# Designing a minibinder for chorismate mutase

The target is chorismate mutase from Clostridia.

Target sequence: MRGIRGAISVEKNTRTAILENTSLLLKEMIANNKLSENDIISIFFTATDDLDEVYPAVAARQLGFADIPLLCYQEMKVKDSLEKCIRVLMFVDFDCALQEVKHVYLKKAKKLRPDLLNQENRLDKER

Starting binder sequence: MLRTIRIVEARRRYLLDLYRRTGDANRVSREALSSYYRFSRSIKDPELRRYALRSAFRVIEEIHQ

All structures and outcomes here are computed predictions, and none has been confirmed by experiment.

## The acidic loop and the neighboring strands

The first mutant carries R49E, in the binder's third helix. Arg49 lies against Asp93, in a target loop, and forms a salt bridge with it.

By the model, this mutant is far less likely to bind, so the starting design remains the parent sequence. No reliable bound arrangement emerges. The probable cause is charge reversal, which turns attraction to the aspartate into repulsion.

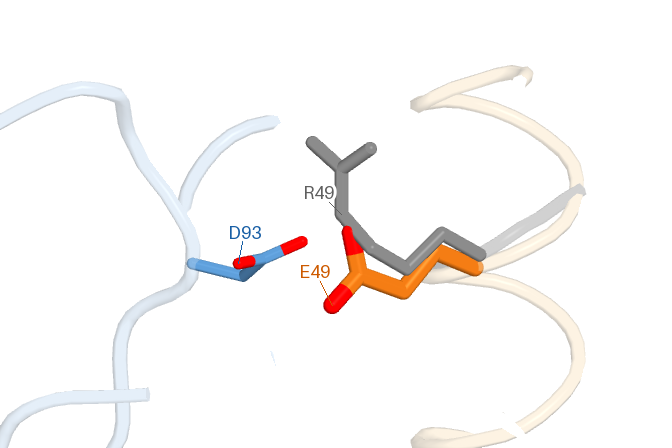
R49E is overlaid on the parent's pose near target Asp93, with the old side chain gray, the new one orange and the target blue. Here and below, any dashes link polar atoms that lie close in one sampled model; the text follows the consensus of the predictions, so the two can differ.

Next comes L53V/R54M/F57Y. Binder Leu53 touches target Ile41 and Asp93, while Arg54 touches Ile41 and hydrogen-bonds to the target backbone at Glu37 and Ile40. Binder Phe57 rests among target Met1, Ile41, Ser42, Phe44, Pro69 and Phe91.

Predicted binding becomes much less likely, and the parent is kept. The model cannot place the mutant with confidence. Altered packing or the loss of arginine's hydrogen bonds could be responsible, but the effects cannot be separated.

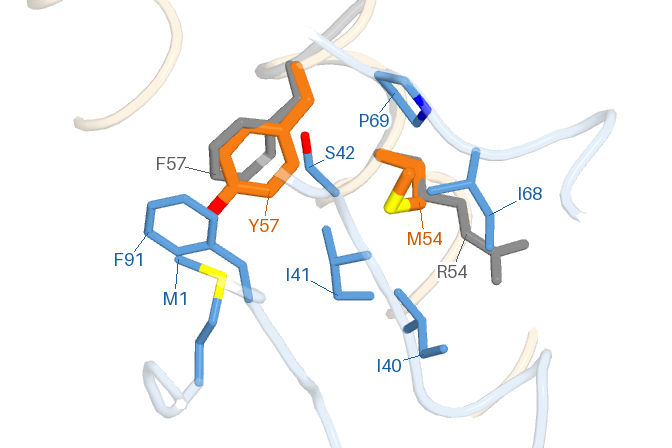
F57Y and R54M are overlaid on the parent's pose near target Ile40, Ile41, Pro69 and Phe91.

In A52V/I60L/H64Y, binder Ala52 has no steady partner, whereas Ile60 and His64 both touch Leu71 on a target strand.

This mutant is more likely to bind, by the model, and becomes the parent sequence. Val52 also lacks a steady partner, Leu60 grazes target Phe44 and Leu71, and Tyr64 keeps the Leu71 contact. Binder Arg54 now reaches target Pro69 as well. Leucine favors helices more than isoleucine does, which may help, but the contacts single out no replacement.

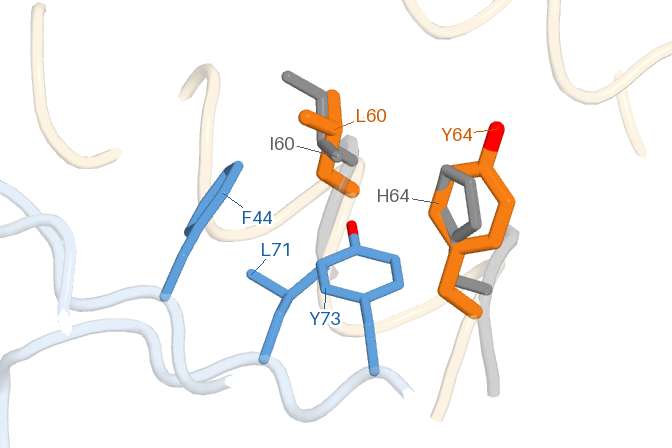
H64Y and I60L appear with target Phe44, Leu71 and Tyr73.

## The exposed backbone around target Ile40 and Pro69

R54Y/R58F/Y64M changes binder Arg54, with its hydrogen bonds to target Glu37 and Ile40, and Arg58, which bonds to the backbone of target Asp67 and touches Pro69. It also replaces the tyrosine resting on target Leu71.

The model finds binding far less likely, and the replacements are dropped. No dependable pose is available to inspect. Aromatic rings cannot reproduce arginine's pattern of hydrogen bonds to backbone carbonyls, which may account for part of the loss.

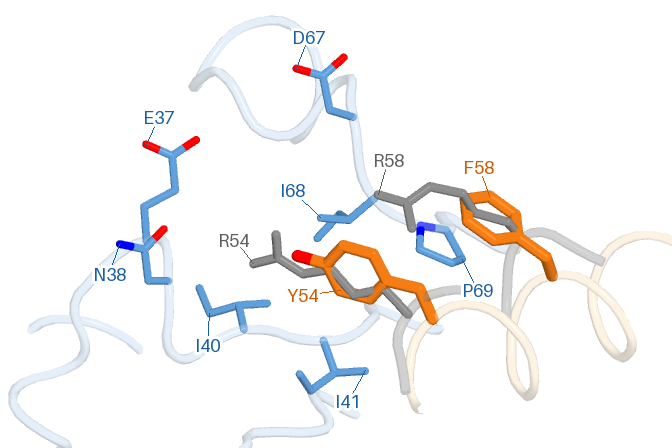
R54Y and R58F are shown with target Glu37, Ile40, Asp67 and Pro69.

The mutant R49Q/R54Y/E61A combines the same replacement of Arg54 with changes to Arg49, the partner of target Asp93, and to Glu61. That binder glutamate forms a salt bridge with the target's Arg61, touches its Pro69 and hydrogen-bonds to its Leu70 backbone.

This combination is much less likely to bind in the model, so the parent stands. Its placement is uncertain, plausibly because polar anchors are removed at several points along the helix at once.

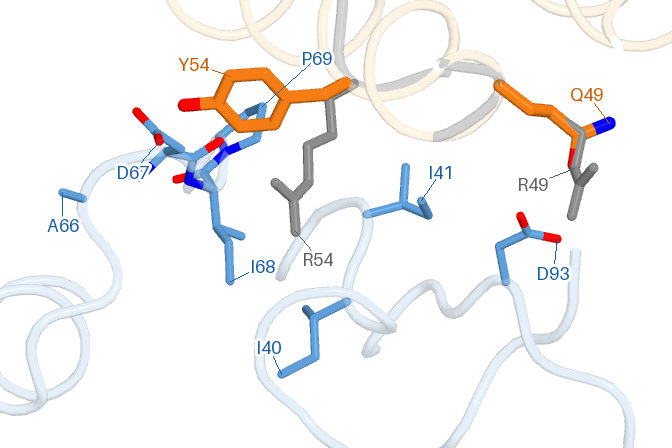
R54Y and R49Q are overlaid on the parent's pose beside target Ile40, Ile41, Pro69 and Asp93.

## The strand surface at target Phe44 and Leu71

L60A shortens a binder leucine that makes only light contact with target Phe44 and Leu71.

By the model, the mutant is less likely to bind, and leucine is retained. Ala60 still brushes Leu71 but no longer reaches Phe44, and farther away binder Arg50 loses its salt bridge to target Asp93. Even a lightly touching side chain may help to seat the helix.

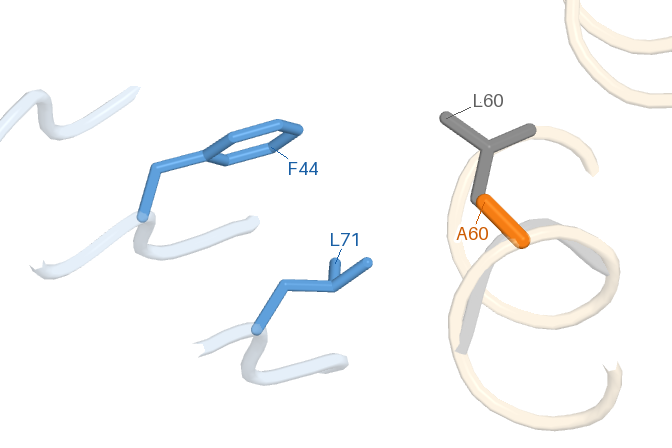
L60A is shown beside target Phe44 and Leu71.

L60K exchanges the same leucine, at the edge of target Phe44 and Leu71, for a long, positively charged side chain.

The predicted chance of binding falls sharply, and Leu60 stays. The model settles on no convincing complex. Taken with the alanine result, this suggests that the site prefers nonpolar bulk, and that bringing a charge near these hydrophobic residues costs more than leaving a gap.

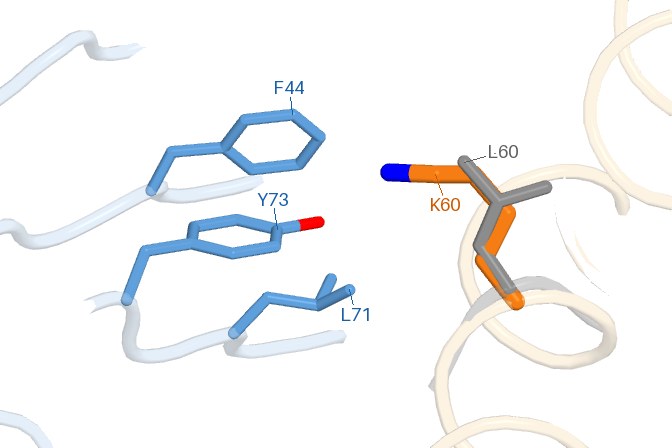
L60K is overlaid on the parent's pose near target Phe44, Leu71 and Tyr73.

## Target Ile41 and the surrounding loops

In R50W/R54V/E61L, binder Arg50 starts with salt bridges to target Asp39 and Asp93, a hydrogen bond to the Asn38 backbone and contact with Ile41. Binder Arg54 holds the backbone of target Glu37 and Ile40, and Glu61 pairs with target Arg61.

Binding is far less likely by the model, and the parent is unchanged. No trustworthy pose results. Hydrophobic side chains presumably fail to make up for the polar network they displace, though no single replacement can be blamed.

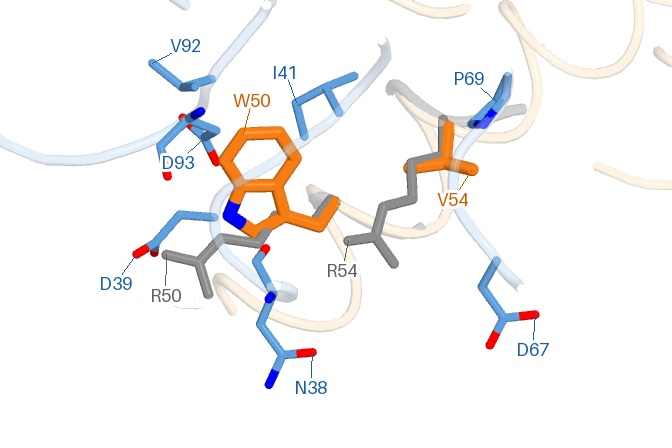
R50W and R54V are overlaid on the parent's pose near target Asn38, Asp39, Ile41 and Asp93.

P46K/R58W/Y64H replaces binder Pro46, which has no steady target contact, and Arg58, which meets target Asp67 and Pro69. It also returns Tyr64, beside target Leu71, to histidine.

The model rates this mutant more likely to bind, making it the new parent sequence. Lys46 forms a salt bridge with target Asp95, Trp58 keeps the Pro69 contact without the backbone hydrogen bond, and His64 touches target Leu71 and Tyr73. Binder Arg54 shifts a hydrogen bond from target Glu37 to Asn38 and gains contact with Ile68. Added charge pairing and broader packing may both contribute.

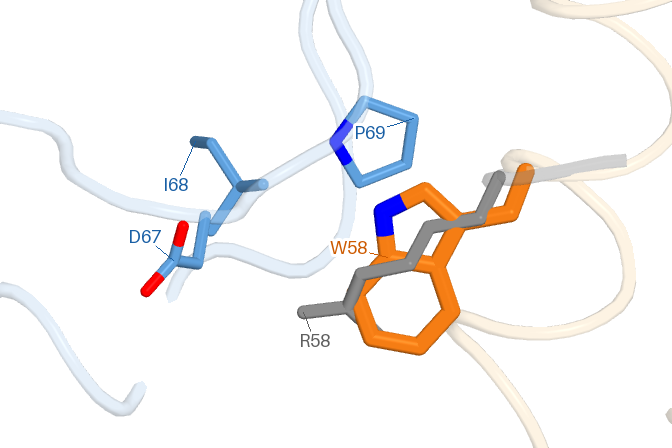
R58W appears with target Asp67, Ile68 and Pro69.

L53K puts lysine in place of the binder leucine that rests against target Ile41.

The mutant is much less likely to bind, by the model, and is set aside. Lys53 does form a salt bridge with target Asp93, but the Ile41 contact disappears. Binder Lys46 loses its bridge to Asp95, and binder Arg50 loses both its bridge to Asp39 and its hydrogen bond to the Asp93 backbone. The new ion pair apparently cannot repay the lost packing and the disturbance to its neighbors.

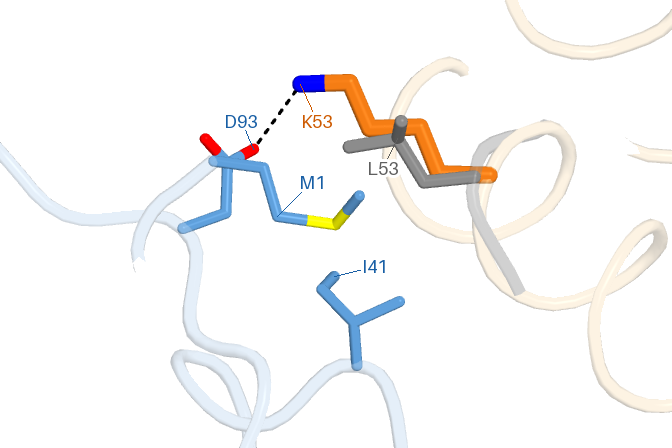
L53K is shown with target Met1, Ile41 and Asp93.

R54L changes only the binder arginine that now hydrogen-bonds to the backbone of target Asn38 and Ile40 and lies across Ile41, Ile68 and Pro69.

Modelled binding becomes less likely, so Arg54 is kept. Leu54 preserves the nonpolar contacts but cannot make the hydrogen bonds. Binder Arg50 also loses contacts with target Asp39 and Asp93, although Lys46 gains a bridge to Asp39. Arginine probably suits this site because its stem packs while its tip bonds to the backbone.

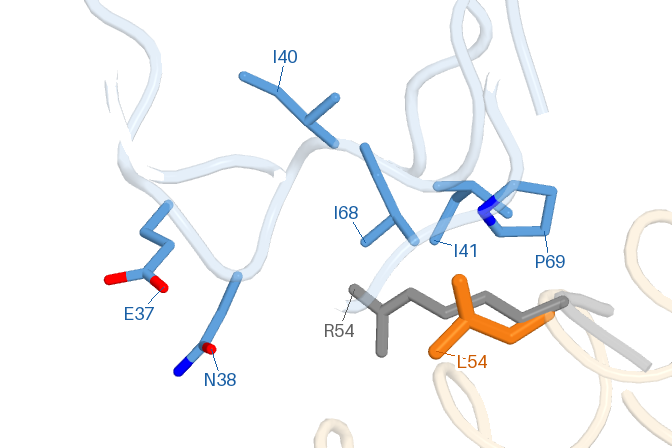
R54L is shown among target Asn38, Ile40, Ile41, Ile68 and Pro69.

## The hydrophobic patch and its rim

L53V/F57E/L60A alters a nonpolar stripe along the binder helix: Leu53 on target Ile41, Phe57 in the patch around target Phe44 and Phe91, and Leu60 near target Leu71.

By the model, this mutant is far less likely to bind, and the parent carries on. No reliable complex is predicted. Placing a carboxylate in a hydrophobic patch while shrinking the flanking side chains is likely to be costly, and L60A is already unfavorable alone.

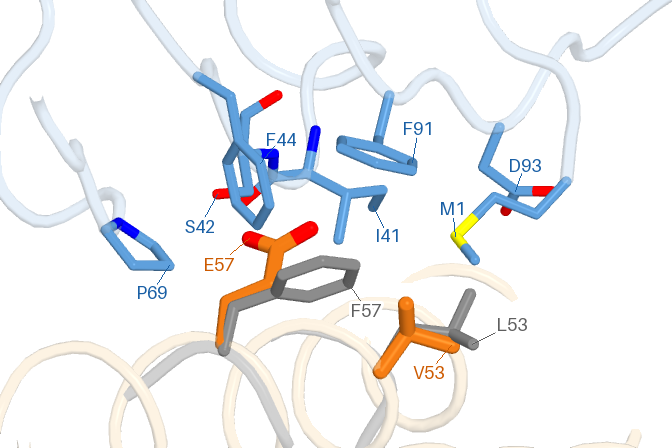
F57E and L53V are overlaid on the parent's pose near target Ile41, Phe44, Phe91 and Asp93.

With R49A/R54I/F57L, aliphatic side chains replace the binder's partner for target Asp93, its link to the backbone of Asn38 and Ile40, and its ring in the hydrophobic patch.

Predicted binding is much less likely, and none of the replacements is kept. The model gives no clear placement. Charge pairing, hydrogen bonding and aromatic packing all change together, so their shares of the loss are unknown.

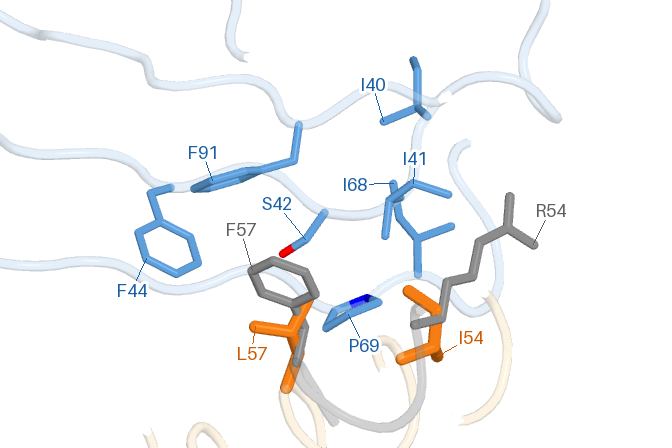
F57L and R54I are overlaid on the parent's pose beside target Ile40, Ile41, Phe44 and Pro69.

R50V/F57Y/E61F replaces binder Arg50, which pairs with target Asp39 and Asp93, and Glu61, which pairs with target Arg61. It also adds a hydroxyl to the Phe57 ring in the patch.

The mutant is about as likely to bind as the parent, by the model, and the parent is retained. Val50 touches target Ile41, and Phe61 touches Leu71. Tyr57 stays in the patch but loses Met1 and Phe91, and binder His64 leaves Leu71 and Tyr73. Binder Lys46 gains bonds to target Asp39 and Asp93, perhaps in compensation. In this combination, the salt bridges from positions 50 and 61 appear dispensable.

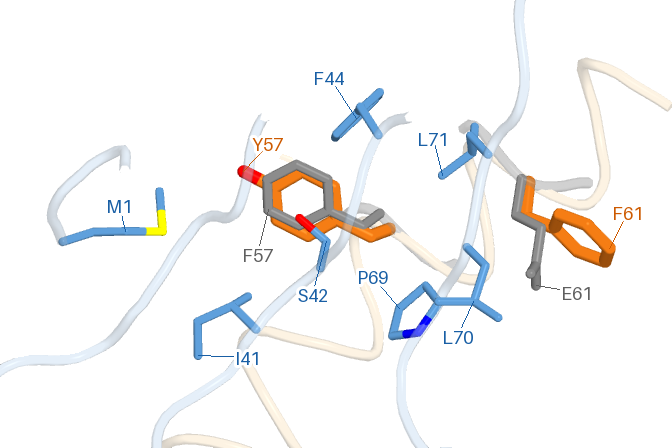
F57Y and E61F appear with target Ile41, Phe44, Pro69 and Leu71.

In K46N/W58M/H64E, the outgoing binder residues are Lys46, paired with target Asp95, Trp58, against Pro69, and His64, against Leu71 and Tyr73.

The model judges binding less likely, so the parent stays. Asn46 has no steady partner, Met58 still touches Pro69, and Glu64 keeps Leu71 but loses Tyr73. Binder Arg54 also loses target Ile68. Thinner contact at both ends of the helix is a plausible explanation.

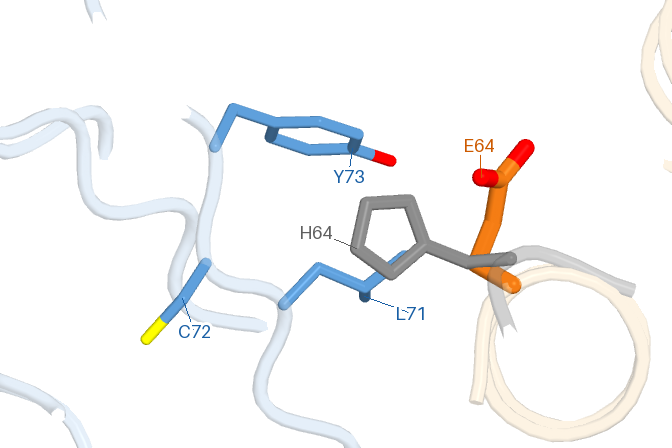
H64E is shown beside target Leu71, Cys72 and Tyr73.

F57L, now on its own, replaces the binder ring that contacts target Met1, Ile41, Ser42, Phe44, Pro69 and Phe91.

This mutant is far less likely to bind in the model, and Phe57 remains. The binder can no longer be placed reliably. Because tyrosine is tolerated in one combination while leucine alone is not, the patch seems to need a large, flat ring as well as hydrophobicity.

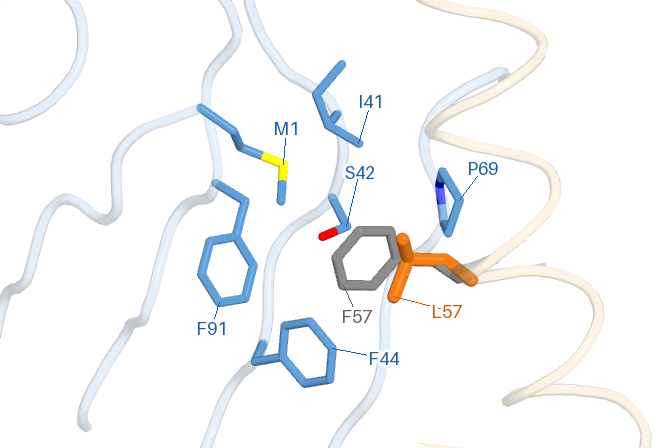
F57L is shown among target Met1, Ile41, Ser42, Phe44, Pro69 and Phe91.

E61R reverses the charge of binder Glu61, which forms a salt bridge with target Arg61, hydrogen-bonds to the Leu70 backbone and touches Pro69 and Leu71.

By the model, the mutant is far more likely to bind, and it becomes the parent sequence. The new arginine touches Leu71 and sits close to the target's own Arg61, despite their like charges. Binder Trp58 gains contact with target Asp67 and Ile68, and Arg54 regains its bond to Glu37, while Arg50 loses contacts with Asp39 and Asp93. The helix may settle better against the loop around Ile68, but the contacts do not fully explain so large a gain.

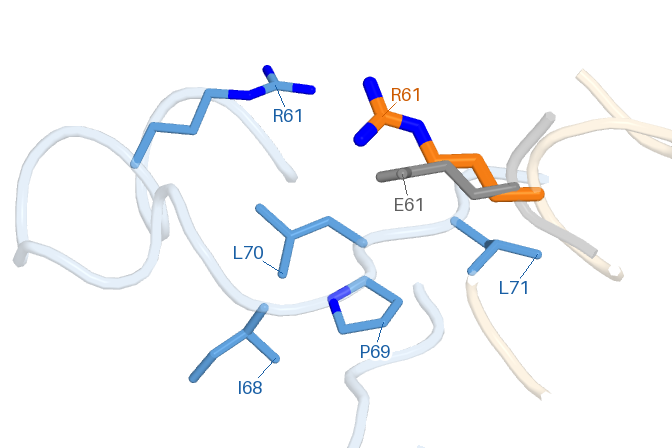
E61R is shown with target Arg61, Ile68, Pro69, Leu70 and Leu71.

## The whole interface

The best design overall carries P46K/A52V/R58W/I60L/E61R and is far more likely to bind than the starting design, by the model.

Final binder sequence: MLRTIRIVEARRRYLLDLYRRTGDANRVSREALSSYYRFSRSIKDKELRRYVLRSAFWVLREIHQ

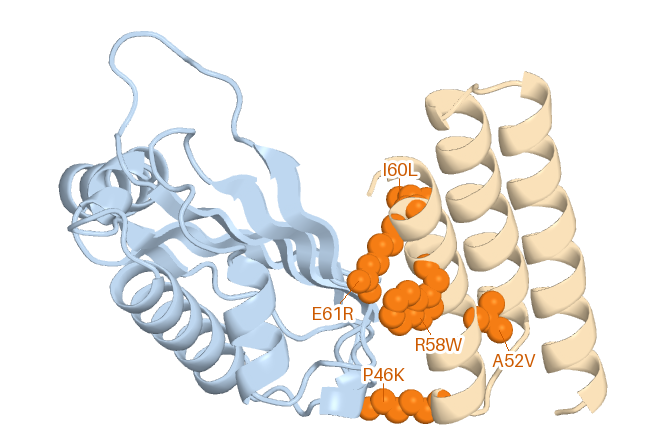
The final complex has the target in pale blue and the binder in pale orange, with side chains that differ from the start as orange spheres.

The predictions favor a helix centered on an aromatic ring at binder position 57, preferably phenylalanine, in the patch around target Ile41, Phe44 and Phe91. Leucines at 53 and 60 suit its nonpolar flanks. Arginine at 54 combines packing with hydrogen bonds to the target backbone, and arginine at 49 complements the acidic loop at target Asp93 and Asp95.

Arginine is also strongly favored over glutamate at binder position 61, although simple charge pairing suggests the opposite. Lys46, Trp58 and His64 are supported as a group, while position 50 appears more adaptable.

The predictions argue against a negative charge at binder position 49, lysine at 53 or 60, trimming 60 to alanine, and giving up either the hydrogen bonds at 54 or the ring at 57.